User: The target is the Inhibitor I9 domain of putative subtilisin-like proteinase 1 from Encephalitozoon cuniculi.

Target sequence: YIVMFDQDPSMDRASMKVLYNMNIHEAQNILRPDESIGIKMTNGFVARMSESTAERMKRHPSVKMVVKDSPV

Starting minibinder: SLKSLQILIVQFFKILKEYAKAKSLKEFKEYDDYYGDSLIKLHKKIKRKLKKNPEFRKKFIKKEKKVSKEVKKRYKKLKKEEQ

A model of the two together, with the target as the first chain:
Amino acid sequence: YIVMFDQDPSMDRASMKVLYNMNIHEAQNILRPDESIGIKMTNGFVARMSESTAERMKRHPSVKMVVKDSPV
Amino acid sequence: SLKSLQILIVQFFKILKEYAKAKSLKEFKEYDDYYGDSLIKLHKKIKRKLKKNPEFRKKFIKKEKKVSKEVKKRYKKLKKEEQ
Repeated sequence: YIVMFDQDPSMDRASMKVLYNMNIHEAQNILRPDESIGIKMTNGFVARMSESTAERMKRHPSVKMVVKDSPV
Repeated sequence: SLKSLQILIVQFFKILKEYAKAKSLKEFKEYDDYYGDSLIKLHKKIKRKLKKNPEFRKKFIKKEKKVSKEVKKRYKKLKKEEQ
């Protein structure tokens, strides 16, 4: 799954970094102990997670979208 | 899906652009410590997803080389300024 956070384009880089770190911490709390972030991105991450974890992730207020990473 | 591939490509180049925006050698190294492994994983993942589309894969590699030149220029500038 690919998880993308909400982003405010008017926010400065330092504030964006603080918000990103908070969002990553909250996302790690939603992930199960056997689920981990595999790829870090500027405003989201890629992680292997169950469908139930993905649904919980979608409900988090800072998450803009959750997309299944499927073959093209 | 094409949506997931597009997101990965956009994010790959956004990460590279962050390196190119670094204002100090310390900041550049902090970005590399955080994103270096993920950047390698993204590069491999994108290239694998493009395996059956050689024309688009060629365009991705061409853009990747261009942006990587910008990152190398930034690194050399910052290293020179530290001295």

All structures and binding outcomes here are computed predictions, not measurements.

Does Ser1Met in the binder improve predicted binding?

Reply: No, it makes predicted binding far worse. Ser1, at the binder's N-terminus, hydrogen-bonds through its backbone to target Ser70. With methionine, the binder cannot be placed reliably on the target. Methionine has the same backbone, so those bonds alone do not explain the loss.

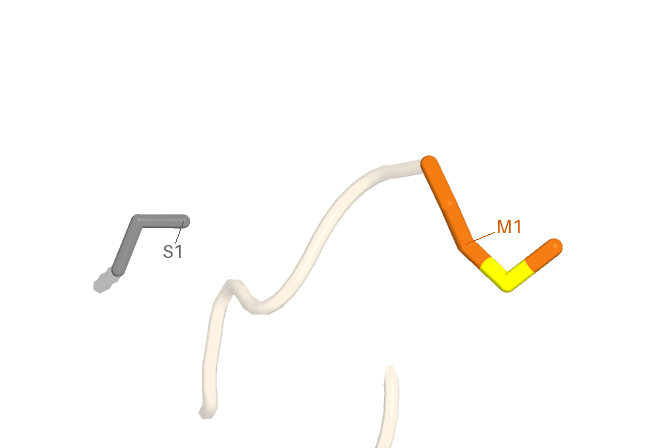
Ser1Met, with the parent overlaid on the new pose, the old side chain gray and the new orange; target residues, otherwise blue, are too distant to appear. In every panel, a dashed line is a polar contact in that particular model; the discussion ignores those that don't recur across predictions.

User: Is the binder predicted to bind better with Lys41Leu?

Reply: No, about the same, so the parent sequence stays. In the binder's second helix, Lys41 rests against target Ile39 and hydrogen-bonds to the backbone of target Gly38. Leucine keeps only the Ile39 contact, suggesting that the hydrogen bond is dispensable.

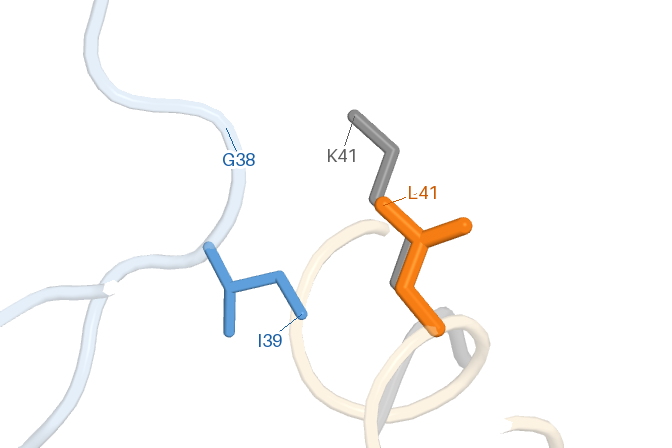
Lys41Leu beside target Gly38 and Ile39.

User: Suppose Glu18Tyr is introduced. Is binding predicted to drop?

Reply: No, it is predicted to rise slightly, and this mutant becomes the parent sequence. Glu18, in the binder's first helix, forms a salt bridge with target Arg13. Tyrosine instead lies against target Thr42. Covering that surface with a ring may be worth a little more than the charge pair.

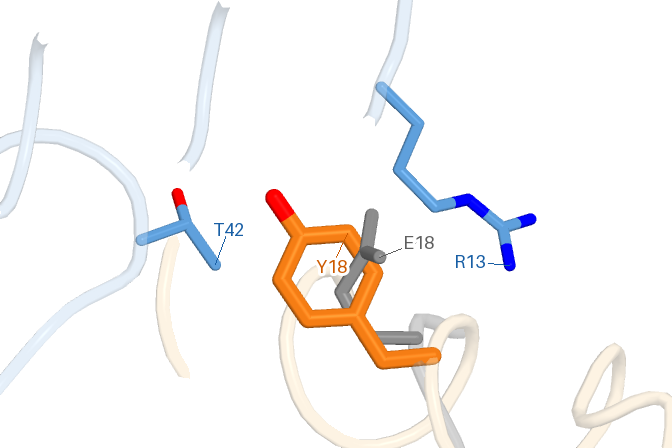
Glu18Tyr with target Arg13 and Thr42.

User: Is the Gln11Ile mutant predicted to strengthen or weaken binding?

Reply: It is predicted to weaken it greatly. Gln11, in the binder's first helix, touches target Met4 and Met41 and hydrogen-bonds to both the backbone and side chain of target Thr42. The mutant has no dependable docking position, plausibly because isoleucine's hydrocarbon side chain cannot make those bonds.

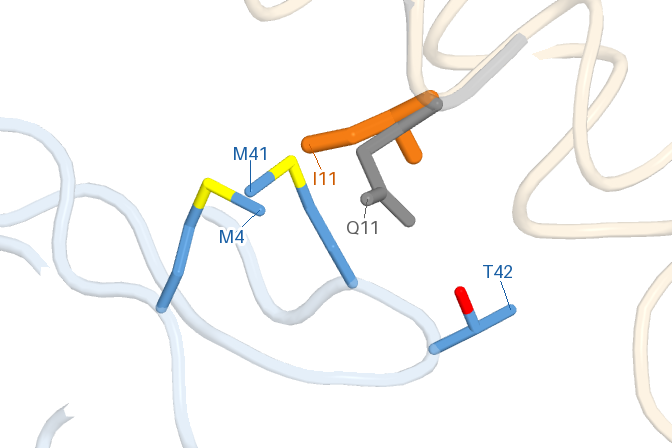
Gln11Ile, with the parent overlaid on the new pose, near target Met4, Met41 and Thr42.

User: Is Tyr18Asp favourable or unfavourable for predicted binding?

Reply: Unfavourable. Aspartate restores the salt bridge to target Arg13 but gives up the ring's contact with target Thr42. Both acidic residues trail tyrosine here, which suggests that this position benefits more from packing than from charge.

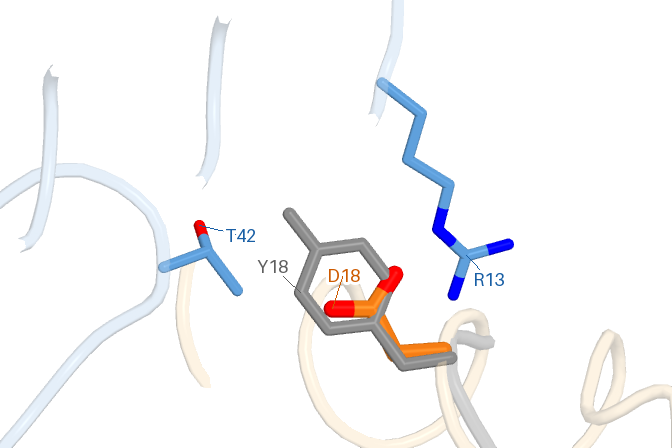
Tyr18Asp with target Arg13 and Thr42.

User: After Ser38Asp, does predicted binding go down?

Reply: Yes, it goes down. Ser38, in the binder's second helix, fits against target Ile39 and Lys40 and hydrogen-bonds to the latter's backbone. Aspartate keeps the Lys40 contacts and adds a salt bridge, but loses Ile39. Binder Tyr35 also parts from target Lys40, and binder Tyr34 loses its hydrogen bond to target Tyr20. These disturbances may outweigh the new charge pair.

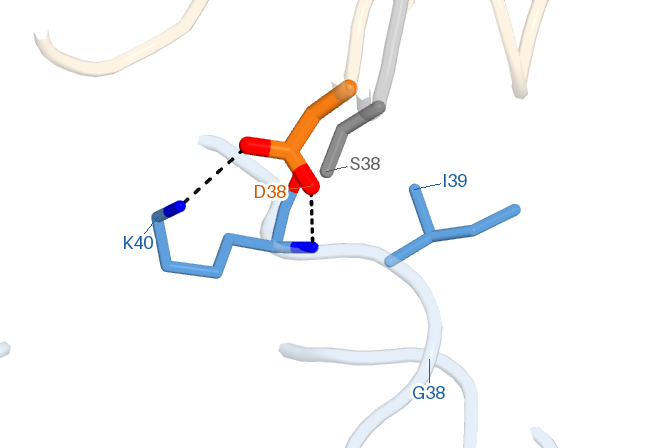
Ser38Asp beside target Gly38, Ile39 and Lys40.

User: Does Tyr31Glu improve predicted binding?

Reply: Yes, and it joins Glu18Tyr in the parent sequence. In the binder's second helix, Tyr31's hydrogen bond to target Arg13 becomes a salt bridge, probably a better match for arginine's positive charge. Neighbouring shifts may contribute: binder Tyr18 now also leans on Arg13, and binder Tyr34 moves from target Tyr20 to target Lys17.

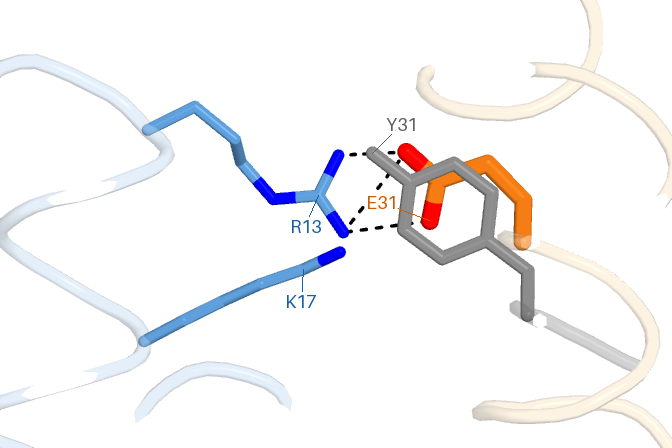
Tyr31Glu with target Arg13 and Lys17.

User: Is the binder expected to bind better with Asn53His?

Reply: No, worse. Neither residue at this binder loop position makes a lasting contact with the target. Packing shifts elsewhere, with binder Ile7 leaving target Met4, for example, but the contacts offer no clear explanation.

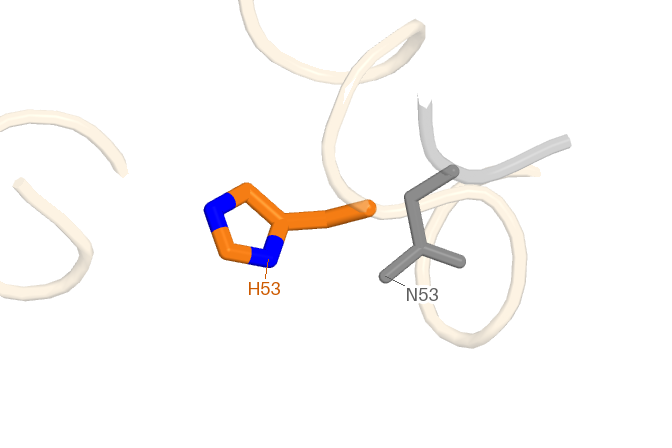
Asn53His, with no target residue near enough to show.

User: If Gln11Asp is introduced, is binding predicted to drop?

Reply: No, it is predicted to rise, and the edit enters the parent sequence. Aspartate preserves the contact with target Met41 and the hydrogen bonds to target Thr42, and now also nestles against that threonine. Given the isoleucine result, the likely preference is for a hydrogen-bonding side chain, with the shorter, charged one fitting better.

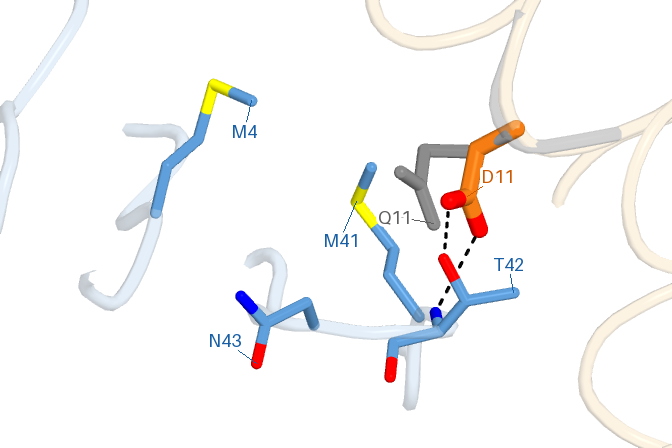
Gln11Asp among target Met4, Met41, Thr42 and Asn43.

User: Is the Tyr19Leu mutant predicted to strengthen or weaken binding?

Reply: It is predicted to weaken it sharply. Tyr19, in the binder's first helix, has no persistent target contact, yet leucine leaves the binder's placement uncertain. The ring might support the binder's own fold, though the interface contacts cannot establish that.

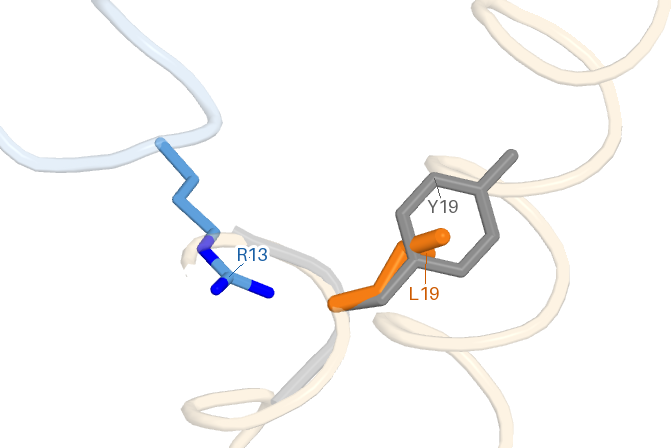
Tyr19Leu, with the parent overlaid on the new pose and target Arg13 shown.

User: Is His43Phe predicted to be favourable or unfavourable for binding?

Reply: Slightly unfavourable. Neither side chain at this site in the binder's second helix consistently reaches the target. Binder Glu31 gains a salt bridge to target Lys17, so the contacts leave the small decline unexplained.

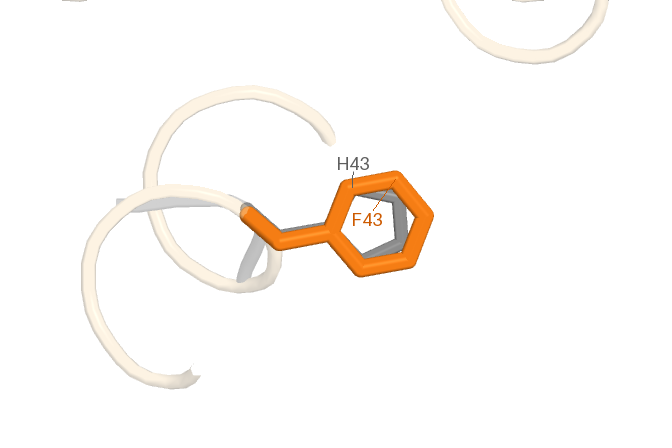
His43Phe, with no target residue close enough to draw.

User: After Tyr34Asp, does predicted binding go down?

Reply: Yes, a long way. Tyr34, in the binder's second helix, lies against target Lys17 and Lys40. Aspartate still touches Lys40 and forms a salt bridge with it, but loses Lys17. Binder Glu31 also loses its bridge to target Arg13, and binder Tyr18 and Tyr35 lose some packing. The ring probably helps seat this whole region.

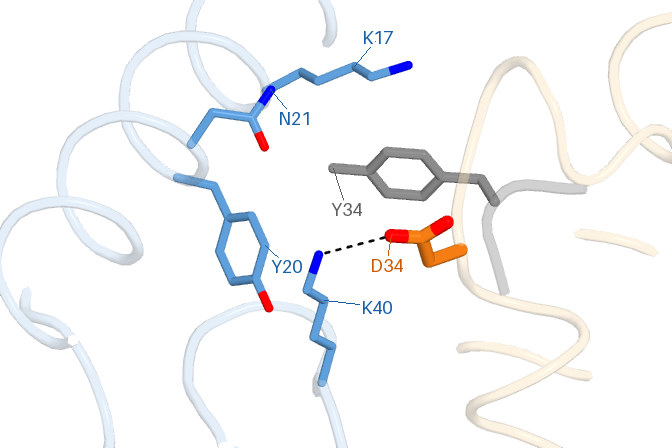
Tyr34Asp with target Lys17, Tyr20, Asn21 and Lys40.

User: Does Ser38Asp improve predicted binding in the current parent sequence?

Reply: No, it is roughly neutral and is not kept. Here binder Ser38 only hydrogen-bonds to the backbone of target Lys40. Aspartate retains that bond and adds packing and a salt bridge there, while binder Tyr35 loses contact with target Lys40 and Thr42. The edit may cost less than before because serine now has no contact with target Ile39 to give up.

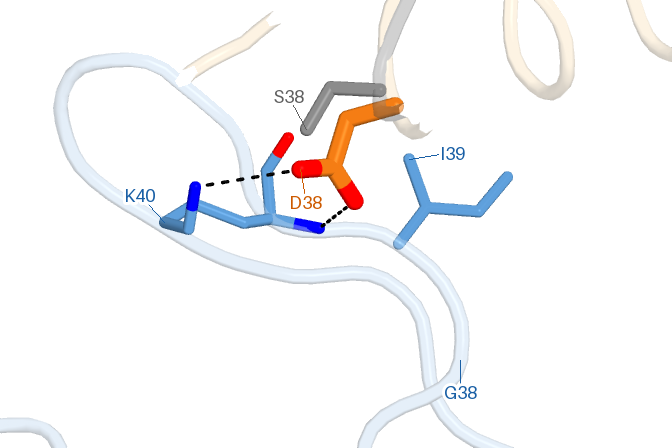
Ser38Asp next to target Gly38, Ile39 and Lys40.

User: Is the binder predicted to bind better with Ser38Trp?

Reply: No, worse. Tryptophan spreads across target Tyr20, Lys40 and Met41 but forfeits the hydrogen bond to the Lys40 backbone. Binder Tyr34 and Tyr35 both lose touch with that lysine, suggesting that the bulky ring displaces useful neighbours.

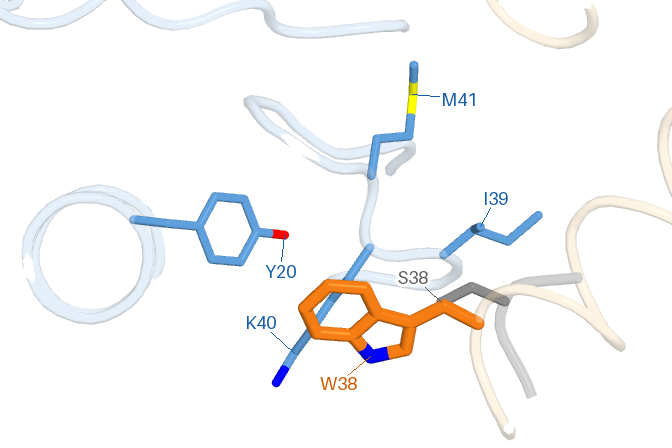
Ser38Trp among target Tyr20, Ile39, Lys40 and Met41.

User: Suppose Ser4Thr is introduced. Is binding predicted to drop?

Reply: Yes, it is predicted to drop. Ser4, in the binder's first helix, only grazes target Ile2 and the stretch from Val67 to Ser70. Threonine makes firmer contact with target Ile2 and Val67. Its extra methyl group may be awkward so close to the target, though the contacts show no clear penalty.

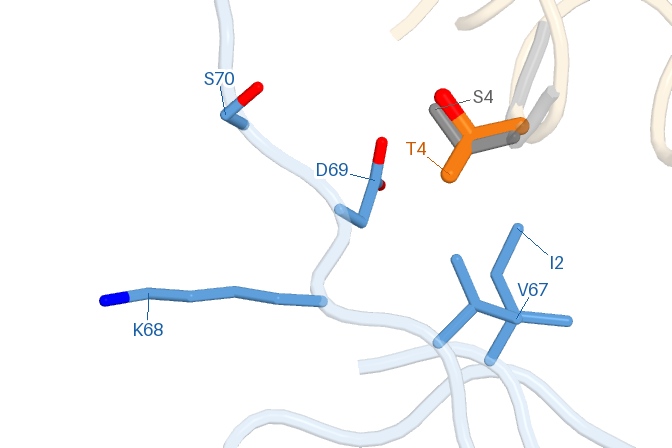
Ser4Thr with target Ile2, Val67, Lys68, Asp69 and Ser70.

User: Is the Glu31Tyr mutant predicted to strengthen or weaken binding?

Reply: It is predicted to weaken it severely. The edit removes the charge that pairs with target Arg13, and no trustworthy bound arrangement emerges. Tyrosine is tolerated here in the earlier binders carrying Gln11, so the binder with Asp11 may depend more heavily on this salt bridge.

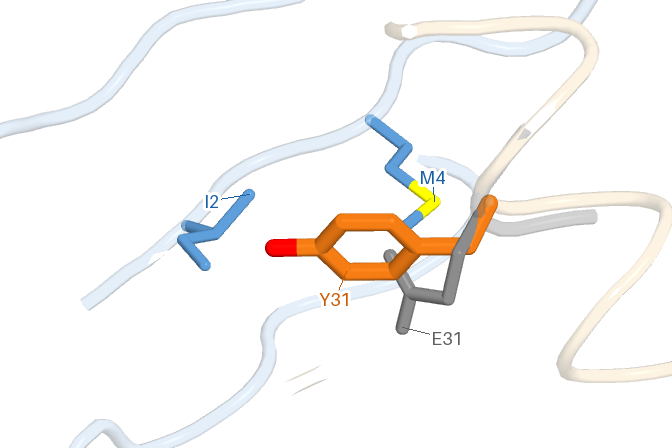
Glu31Tyr, with the parent overlaid on the new pose and target Ile2 and Met4 shown.

User: Is Leu5Met favourable or unfavourable for predicted binding?

Reply: Strongly unfavourable. Leu5, in the binder's first helix, does not steadily engage the target, yet with methionine the complex cannot be modelled with confidence. The contacts do not reveal why.

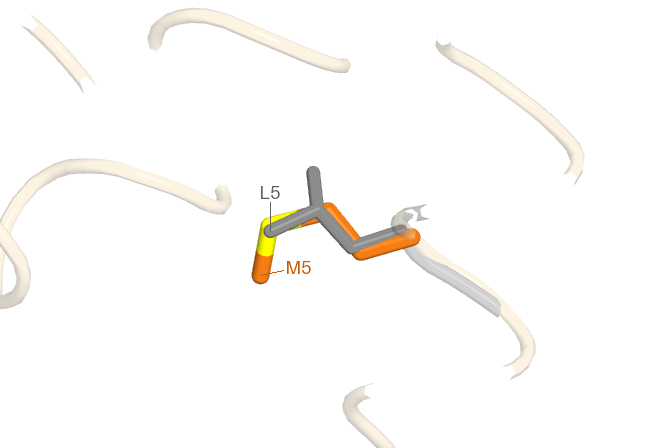
Leu5Met, with the parent overlaid on the new pose and no target residue near enough to show.

User: Which design is best overall?

Reply: The one carrying Gln11Asp + Glu18Tyr + Tyr31Glu: SLKSLQILIVDFFKILKYYAKAKSLKEFKEEDDYYGDSLIKLHKKIKRKLKKNPEFRKKFIKKEKKVSKEVKKRYKKLKKEEQ

Its predicted binding is far better than the starting design's, and its interface is modelled with moderate confidence.

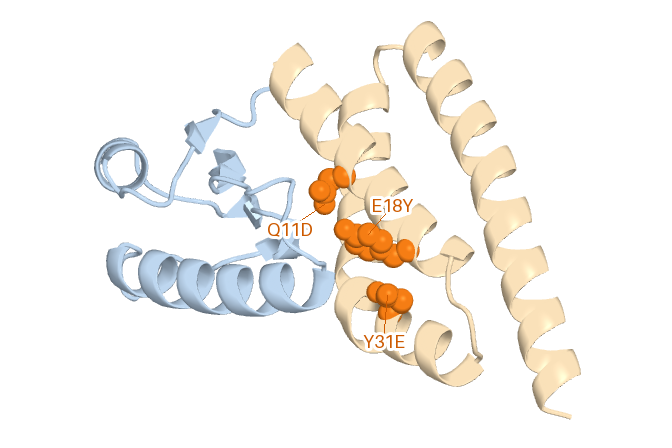
The final complex, with the target pale blue, the binder pale orange and the side chains changed by Gln11Asp + Glu18Tyr + Tyr31Glu as orange spheres.

User: What does this target want from a binder?

Reply: The predictions favour a short hydrogen-bonding side chain, aspartate, at binder position 11 against target Thr42, and glutamate at binder position 31 opposite target Arg13. They favour tyrosine at binder position 34, along target Lys17 and Lys40, and more mildly at position 18, over target Arg13 and Thr42. Binder position 38 suits a small residue that can hydrogen-bond to the target's Lys40 backbone, and binder position 4 prefers serine to threonine.

Other modelled contacts are untested by edits. Hydrophobic binder Ile7, Leu8 and Leu42 together cover target strand residues Ile2, Met4, Val67 and Ile39, binder Tyr35 meets target Lys40 and Thr42, and binder Lys45 and Lys49 pair with target Asp69.

In the binder, the predictions argue against losing the hydrogen bonds at position 11, putting a bulky ring at 38, or trading the rings at 18 and 34 for salt bridges. They also favour keeping Ser1, along with Leu5, Tyr19, Asn53 and, less strongly, His43, where edits carry a cost even without direct target contact.